Student: The target is a leucine-rich repeat domain-containing protein from Nitrospinota.

Target sequence: MASVEYLIKQFLTPDRRTLDLSNYNIGDKGVSVLIQSKQLKRLRYLRLPNNNIGDEGAKEIAAAEIFKNLNELDLYSNVISDEGVKAIATSPNFVKLKKLGLYGNLIEDEGAIAIAESEILRKVTHLYISGNRIRKEGIEALKNARCRTRLCHLYVDDLEDLGYVDEDDEDEEEMDFRPVWREEDDE

Starting minibinder sequence: SRVLLSPNASPLGKEFYRYVRQFERGEITFEELEAKYEELLAQAKAEGDPDAVVEIRMLHWHARRAAQ

Here is the predicted structure of the unmutated complex.
């Protein structure tokens, strides 16, 4: 079993801005080791997909000041629920975050609403949150947030697949992706 | 579950989406979809297109769930 310190040495890019650790089963304990590494203080892009990370690991990532300069955080295919997502959505360390990958987790409407209402995540332009447990209320909150933020690329589950009635399927692609740049222009 | 693809998705993401739709319609097998996944993911990495990498991985994750 490779240690997290070994994985950092093997996979941290030479400019120390990118760490991609996919499918190493590091868990929440691995996150606890990760956040202590001084080598990551310049990190801009953190990818930890498929690592069995839960809410405690997500809370530690959110609290880690070493990550205050992240532009991208990818946590897809972990076991994060609303508690962990709420920590991410409220962390002042993530004011520079532009891309957030959360697909394939255990997030429900409360977590989705926390993201939609976050004053911290205002610069996020790409949100990948499909394959969770988000229902109509959460999906609508995220879509409404697009009107007030820079969120141009929102990836959520289709409500039809969740059991809601839909009579007209061909128009959904056009309805989901309205640019929000006019709101930015009004600053 | 089906994910609505952004009109601003990368060209490689859009290309992979077409294969996912072919797979969902029974026009290609899961093995054929897996081959296209590996090909387009490698191409996205070689081109240095991180948006394409995320799009292709996300679409593949959903297609795998549908195949089980």
């Amino acid at each position: 079993m490779a240690s997290v310190e070994y994985l950092i040495k093997q996979f941290l890019t030479p400019d120390r801005r990118t760490l991609d650790l996919s499918n190493y089963n590091i868990g929440d304990k691995g996150v606890s080791v990760l956040i202590q590494s001084k080598q990551l203080k310049r990190l801009r892009y953190l990818r930890l997909p498929n690592n069995n990370i839960g809410d405690e690991g997500a809370k530690e990532i959110a609290a880690a000041e070493i990550f205050k300069n992240l532009n991208e955080l990818d946590l897809y295919s972990n076991v994060i629920s609303d508690e962990g997502v709420k920590a991410i959505a409220t962390s002042p360390n993530f004011v520079k975050l532009k891309k957030l990958g959360l697909y394939g987790n255990l997030i429900e409407d409360e977590g989705a609403i926390a993201i939609a209402e976050s004053e911290i995540l205002r610069k996020v332009t790409h949100l990948y949150i499909s394959g969770n447990r988000i229902r109509k209320e959460g999906i609508e909150a995220l879509k409404n947030a697009r009107c007030r933020t820079r969120l141009c690329h929102l990836y959520v589950d289709d409500l039809e697949d969740l059991g809601y009635v839909d009579e007209d399927d061909e128009d959904e692609e056009e309805m989901d992706f309205r640019p929000v740049w006019r709101e930015e222009d009004d600053e | 579950s089906r994910v609505l693809l952004s009109p601003n998705a990368s060209p490689l993401g859009k290309e992979f989406y077409r294969y996912v739709r072919q797979f969902e319609r029974g026009e290609i097998t899961f093995e054929e979809l897996e081959a296209k996944y590996e090909e387009l993911l490698a191409q996205a990495k070689a081109e240095g297109d991180p948006d394409a990498v995320v799009e292709i991985r996300m679409l593949h994750w959903h297609a795998r769930r549908a195949a089980q």

Every structure and binding effect here is computed rather than measured.

The first mutant is W61F. In the binder's third helix, Trp61 rests against the target's Tyr103, Gly104 and Gly131. Is this mutant expected to keep, gain or lose binding?

Tutor: It is likely to lose binding, so the starting design remains the current lead. The mutant cannot be placed reliably, but phenylalanine's smaller ring may cover these target loops less fully.

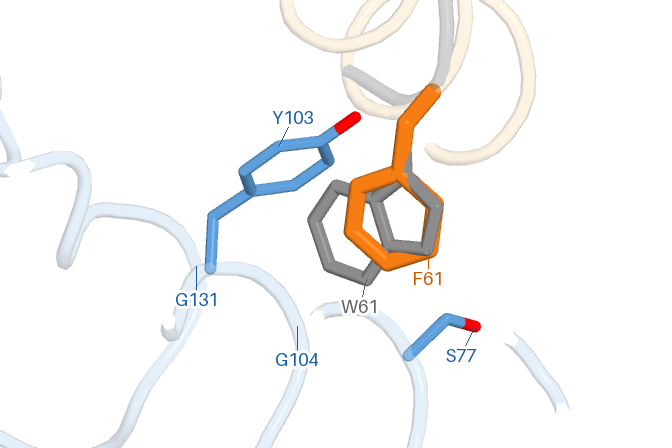
W61F is laid onto the earlier pose near Tyr103, Gly104 and Gly131, with the old side chain gray, the new one orange and these target residues blue. Each close-up shows one of several predicted models, with close polar atoms joined by dashes; some don't hold up in repeat predictions, and the text doesn't count them.

Student: In the binder's opening loop, Val3 touches target Tyr155 and Pro7 touches target Phe177. Will the target be bound less tightly after V3A+P7S?

Tutor: Yes, less tightly, by prediction. No dependable structure emerges. Both changes remove nonpolar surface beside an aromatic ring, and this pair alone cannot show which matters.

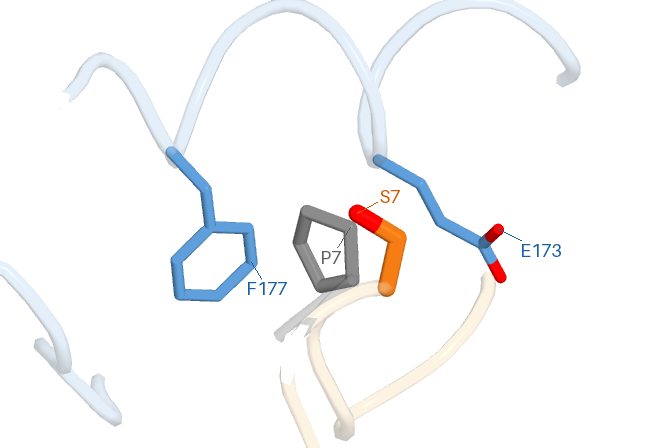
P7S is overlaid on the earlier pose near target Glu173 and Phe177.

Student: Binder Asn8 lies against target His153, and binder His62 hydrogen-bonds to target Ser130. With N8F+H62M, does the binder hold on more firmly?

Tutor: No, the predicted hold is less firm. The geometry is uncertain. Methionine is a poor substitute for histidine in a hydrogen bond, though the bulky phenylalanine could also be responsible.

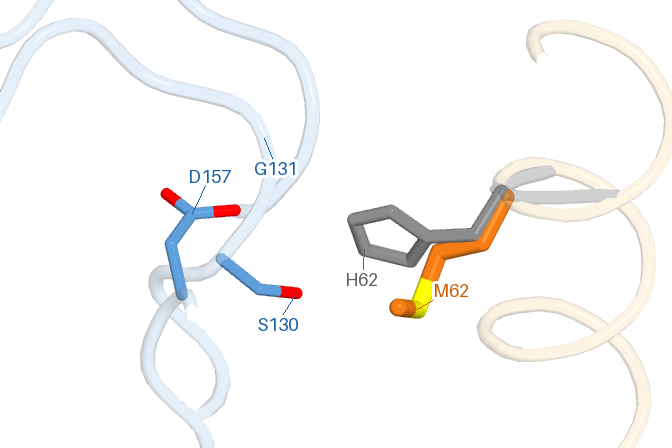
H62M is overlaid on the earlier pose near target Ser130, Gly131 and Asp157.

Student: Following P7S alone, which replaces the proline against target Phe177, how does the binder compare with the current lead?

Tutor: It is predicted to bind better and becomes the current lead. Ser7 makes no lasting contact, but the binder shifts: its Glu55 meets target Tyr155 while its Ser6 leaves target Phe177. Removing proline may let the loop settle differently. This also points to V3A as the likely liability in the earlier pair.

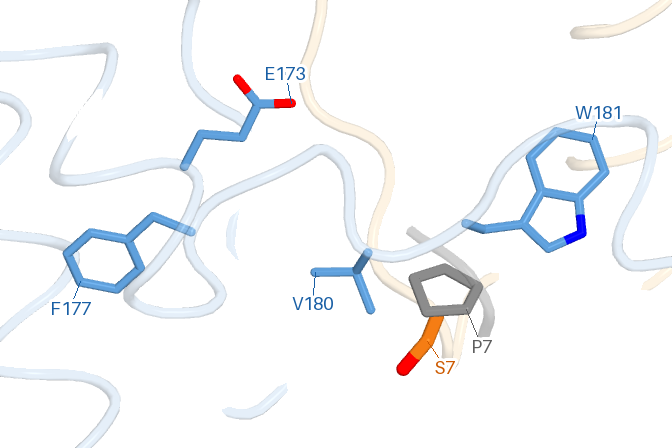
P7S is shown with target Phe177, Val180 and Trp181.

Student: Binder Ser6 now hydrogen-bonds to the backbone of target Cys152 and touches target Tyr155. Does S6V give the target a stronger partner?

Tutor: No, a far weaker one in the prediction, with no trustworthy placement. Valine lacks the hydroxyl for that bond, and its branched side chain may crowd the site.

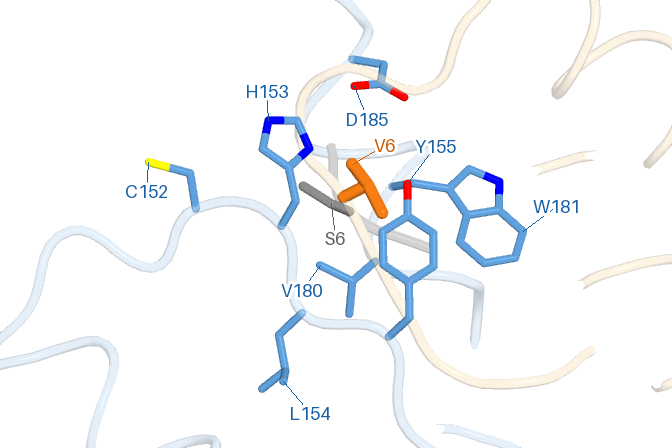
S6V is shown with target Cys152, His153 and Tyr155.

Student: S6V+E55D changes that same serine along with binder Glu55, which hydrogen-bonds to target Tyr155. Should this mutant keep, gain or lose binding?

Tutor: It is likely to lose a great deal, and its contacts are unresolved. The shorter aspartate might not reach the tyrosine, but S6V alone is already very costly, so E55D cannot be judged.

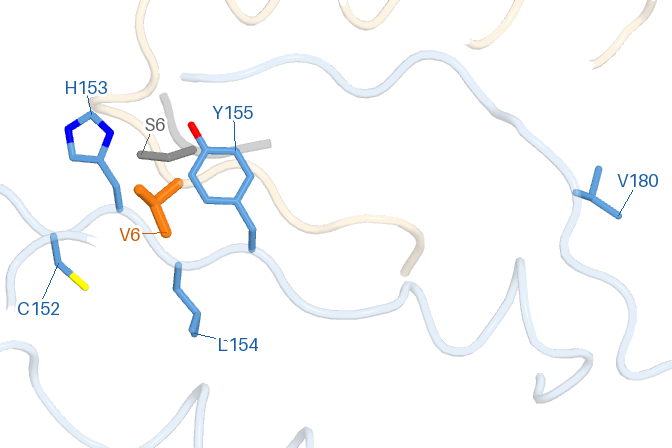
S6V, from the double mutant, is shown with target Cys152, Leu154 and Tyr155.

Student: In the binder's third helix, Val54 sits against target Tyr128, while Arg57 only grazes target Asp20, Tyr76 and Tyr103. Will the target be bound less tightly after V54D+R57K?

Tutor: Yes, far less tightly, as modelled. Asp54 gains a salt bridge to target Lys99 and a hydrogen bond to Tyr128, while Lys57 has no stable partner. However, the binder moves: its Met58 and His62 lose hydrogen bonds to target Tyr103 and Ser130, its Trp61 leaves target Gly104, and its Arg2 nears the like-charged target Arg182. The new bonds apparently cannot repay that disruption.

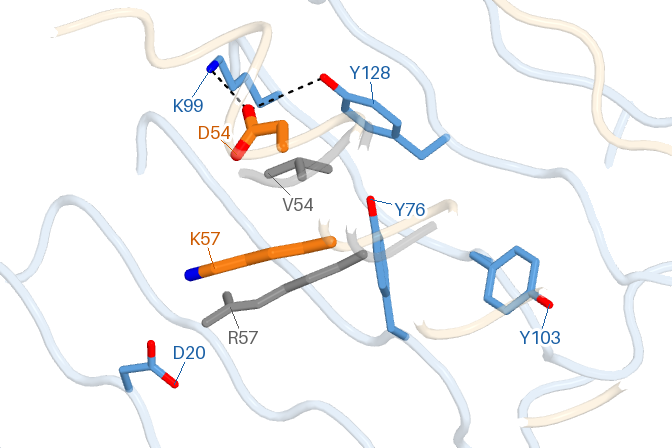
V54D+R57K is shown with target Tyr76, Lys99, Tyr103 and Tyr128.

Student: Binder Trp61 covers target Tyr103, Gly104 and Gly131 and now hydrogen-bonds to target Ser77, while binder His62 bonds to target Ser130. With W61D+H62M, is the hold firmer?

Tutor: No, it is expected to be much less firm. No clear arrangement emerges. Putting a small charged group in place of a broad ring plausibly sacrifices packing, but the histidine is lost too, so the blame cannot be divided.

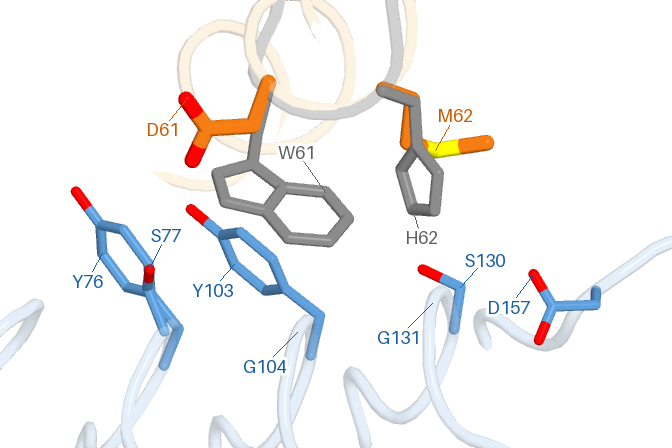
W61D+H62M is overlaid on the earlier pose near target Ser77, Tyr103 and Ser130.

Student: Pro50, in the binder's third helix, has no consistent target contact. Following P50T, how does the binder compare with the current lead?

Tutor: It is predicted to bind comparably, and the change is not kept. Thr50 brushes target Lys99, and a backbone hydrogen bond between binder Met58 and target Tyr103 disappears. The position seems peripheral enough to accept either residue.

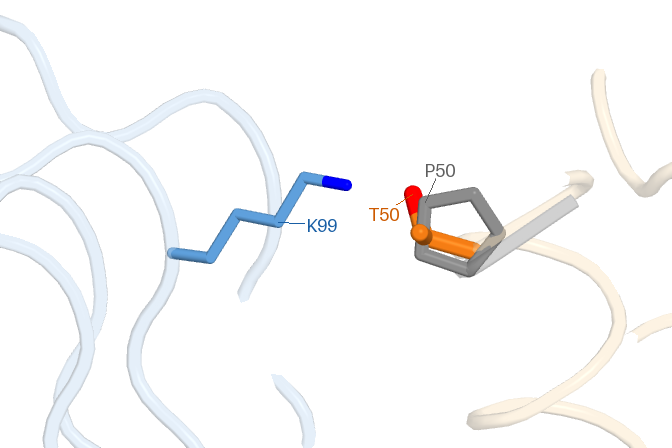
P50T is shown with target Lys99.

Student: Binder Asp51 forms a salt bridge with target Lys99 and a hydrogen bond with target His126. Binder Met58 nestles among target Tyr103, Tyr128 and Tyr155. Does D51Q+M58Y make a stronger partner?

Tutor: No, a much weaker one is predicted, without a reliable structure. Glutamine gives up the negative charge, and a rigid tyrosine may not fit where flexible methionine does. Either could account for it.

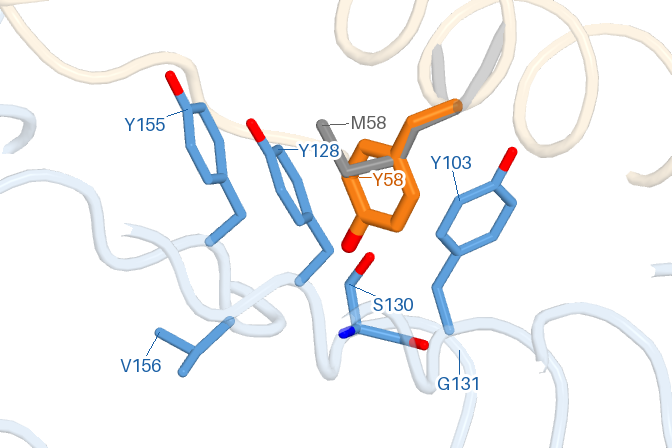
M58Y is overlaid on the earlier pose among target Tyr103, Tyr128 and Tyr155.

Student: Arg18, in the binder's first helix, just reaches target Trp181. Is R18L expected to keep, gain or lose binding?

Tutor: It is likely to lose binding. Leu18 finds no lasting partner, the binder shifts, and its Leu5 leaves target Tyr155. These small differences do not clearly explain the loss.

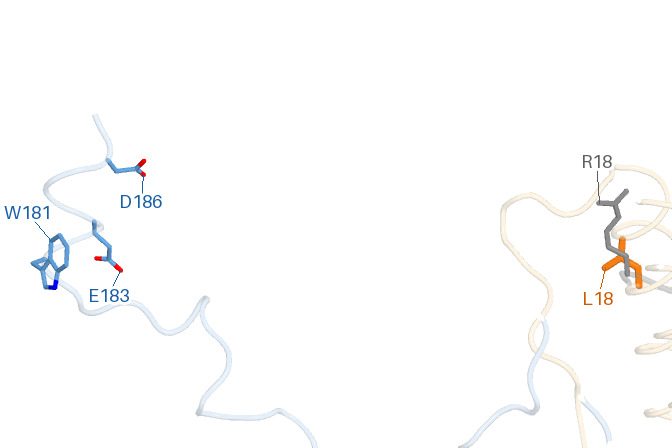
R18L is shown with target Trp181, Glu183 and Asp186.

Student: R18H+L59F replaces that arginine along with binder Leu59, a third-helix residue with no regular target contact. Will the target be bound less tightly?

Tutor: No, more tightly, by prediction, so both changes join P7S in the current lead. The binder shifts and Phe59 meets target Tyr155, while His18 makes no stable contact. Packing between the aromatic rings is a plausible reason, though neither change is tested alone. Binder Leu5 again leaves Tyr155, so that contact seems dispensable.

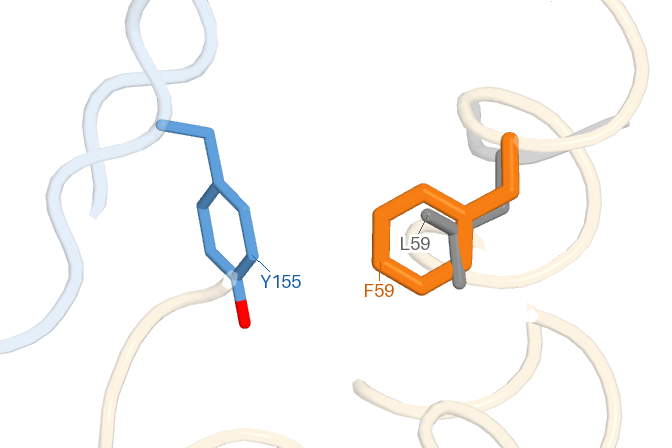
L59F is shown with target Tyr155.

Student: Binder Leu4 pairs its backbone with target Val156 and leans on both Val156 and Asp158. Binder Arg21, in the first helix, has no steady partner on the target. With L4R+R21A, does the binder hold on more firmly?

Tutor: No, less firmly, as computed. The binder shifts, and Arg4 keeps those contacts but brings its positive charge near target Lys143. Repulsion is a reasonable suspect, although Ala21, still off the interface, might act indirectly.

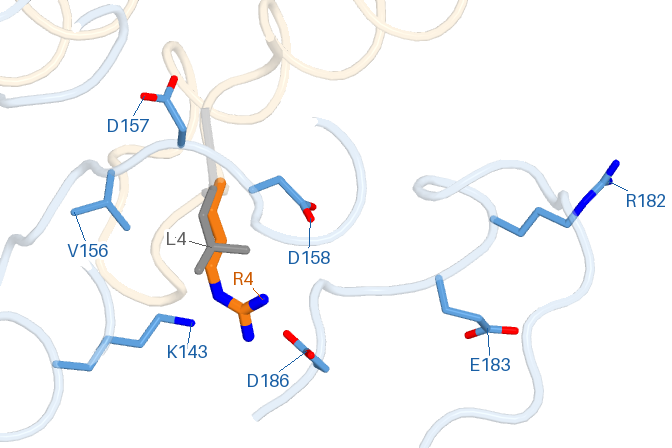
L4R is shown with target Lys143, Val156 and Asp158.

Student: Binder Arg25, also in the first helix, makes no persistent target contact. Following R25K, how does binding compare?

Tutor: It is predicted to be comparable, and the current lead stands. Despite a shift in the binder's position, Lys25 also stays unengaged, so a swap that preserves charge probably matters little here.

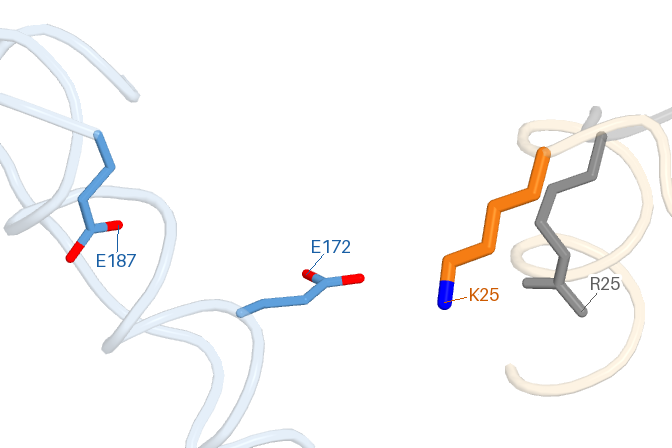
R25K is shown with target Glu172 and Glu187.

Student: Neither Leu5 nor Ser7 in the binder's loop now touches the target consistently. Does L5N+S7W give it a stronger partner?

Tutor: No, a far weaker one is expected. The mutant has no convincing placement, and the old contacts offer no explanation. Perhaps the added bulk or altered polarity disturbs the loop that positions the neighboring residues.

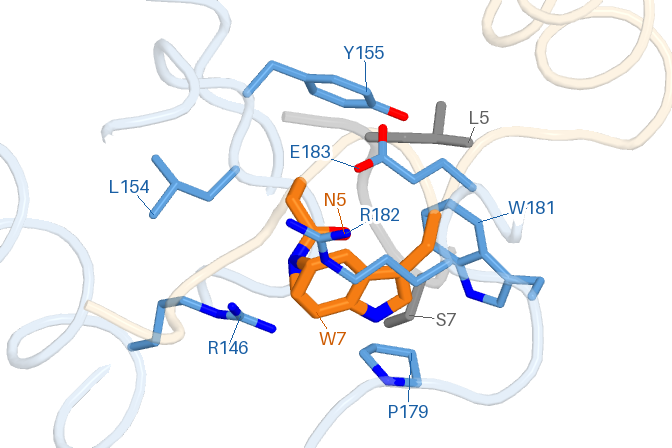
L5N+S7W is overlaid on the earlier pose near target Arg146, Tyr155 and Trp181.

Student: Ala9, further along that binder loop, lightly touches target Tyr155. Should A9M keep, gain or lose binding?

Tutor: It is likely to lose binding heavily. Where the methionine ends up is uncertain, but there may be room for only a small side chain.

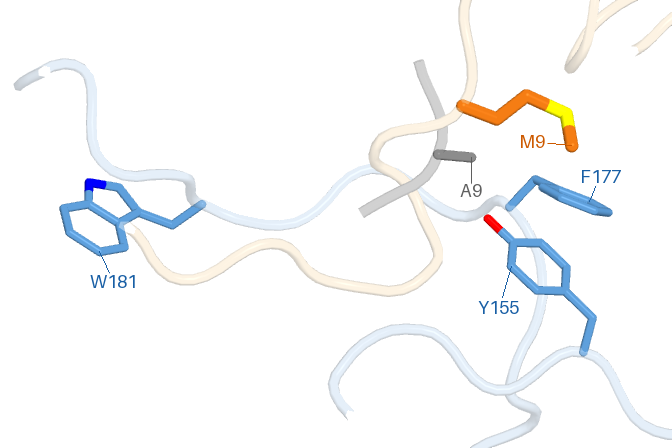
A9M is shown with target Tyr155, Phe177 and Trp181.

Student: Binder Arg2 pairs its backbone with target Asp158 and meets target Asp161 through packing and a backbone hydrogen bond. Binder Glu24, in the first helix, has no lasting target contact. Will the target be bound less tightly after R2S+E24D?

Tutor: No, it is predicted to be bound more tightly, and this mutant becomes the current lead. The binder shifts, with Ser2 keeping the Asp158 pairing and now touching target Leu162, while Asp24 remains unengaged. A smaller residue may seat the loop more easily, but the two changes are not separated.

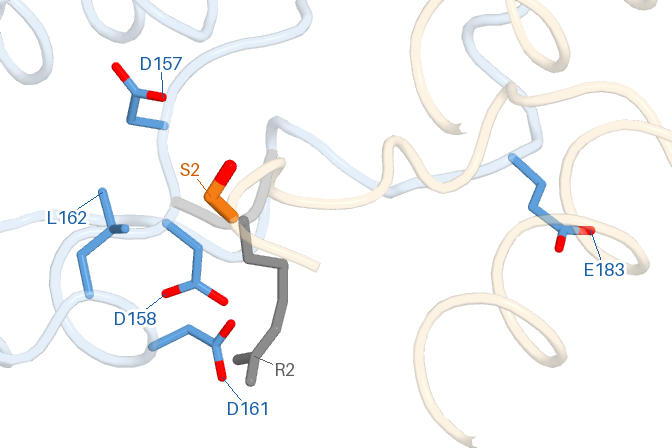
R2S is shown with target Asp158, Asp161 and Leu162.

Student: S2K+W61Q replaces that serine and binder Trp61, which now lies across target Tyr76, Ser77, Tyr103 and Gly104 and hydrogen-bonds to Ser77. Does the binder hold on more firmly?

Tutor: No, far less firmly, according to the prediction, which leaves the contacts undetermined. Losing the indole ring would fit the other Trp61 mutants, though Lys2 may contribute.

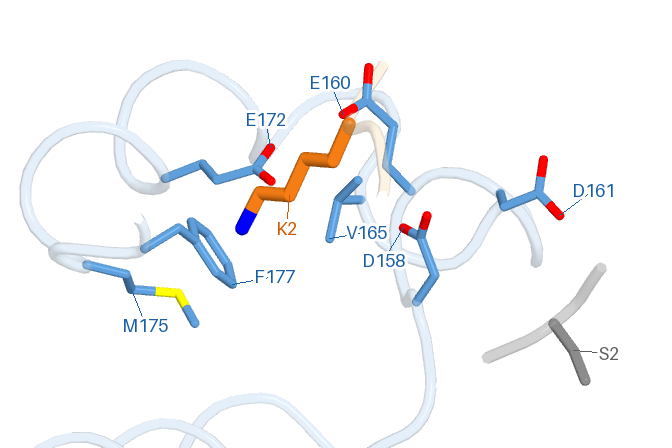
S2K is overlaid on the earlier pose near target Asp158, Glu160 and Asp161.

Student: Which design ranks best overall?

Tutor: The one carrying R2S+P7S+R18H+E24D+L59F. It is predicted to bind far better than the start, and its interface is modelled with confidence.

Final sequence: SSVLLSSNASPLGKEFYHYVRQFDRGEITFEELEAKYEELLAQAKAEGDPDAVVEIRMFHWHARRAAQ

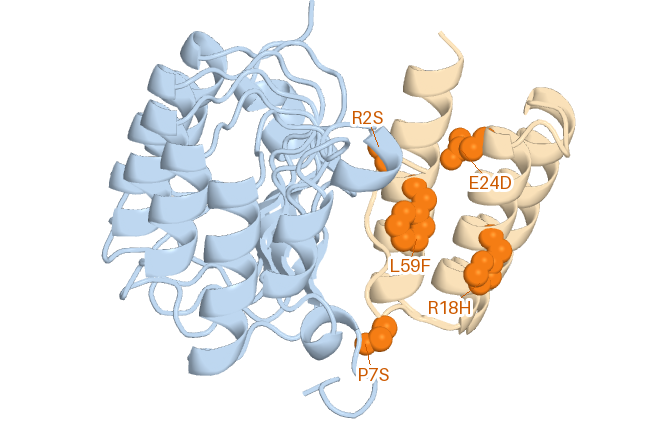
The whole final complex shows the target in pale blue and the binder in pale orange, with side chains that differ from the start as orange spheres.

Student: What does this target want from a binder?

Tutor: The predictions favor an interface shared between the binder's opening loop and third helix, which meet at target Tyr155.

In the loop, Ser2 and Leu4 pair their backbones with target Asp158 and Val156, Val3 and Ser6 touch target Tyr155, and Asn8 bonds to the backbone of target Cys152. The favored side chains are nonpolar at positions 3 and 4, small and polar at 6, serine over proline at 7, and small at 9.

Along the helix, the predictions favor an acidic Asp51 facing target Lys99 and His126, with hydrophobic Val54, Met58 and Phe59 against the target's tyrosines. Glu55 and His62 supply hydrogen bonds to target Tyr155 and Ser130, and Trp61 spreads its broad ring over the target loops around Ser77 and Tyr103. Several of these preferences rest on paired changes and are less certain.

The predictions argue against replacing binder Trp61, or putting valine at 6, methionine at 9 or leucine at 18. More tentatively, they discourage positive charge near target Lys143, and any new salt bridge that comes at the cost of the helix's existing contacts.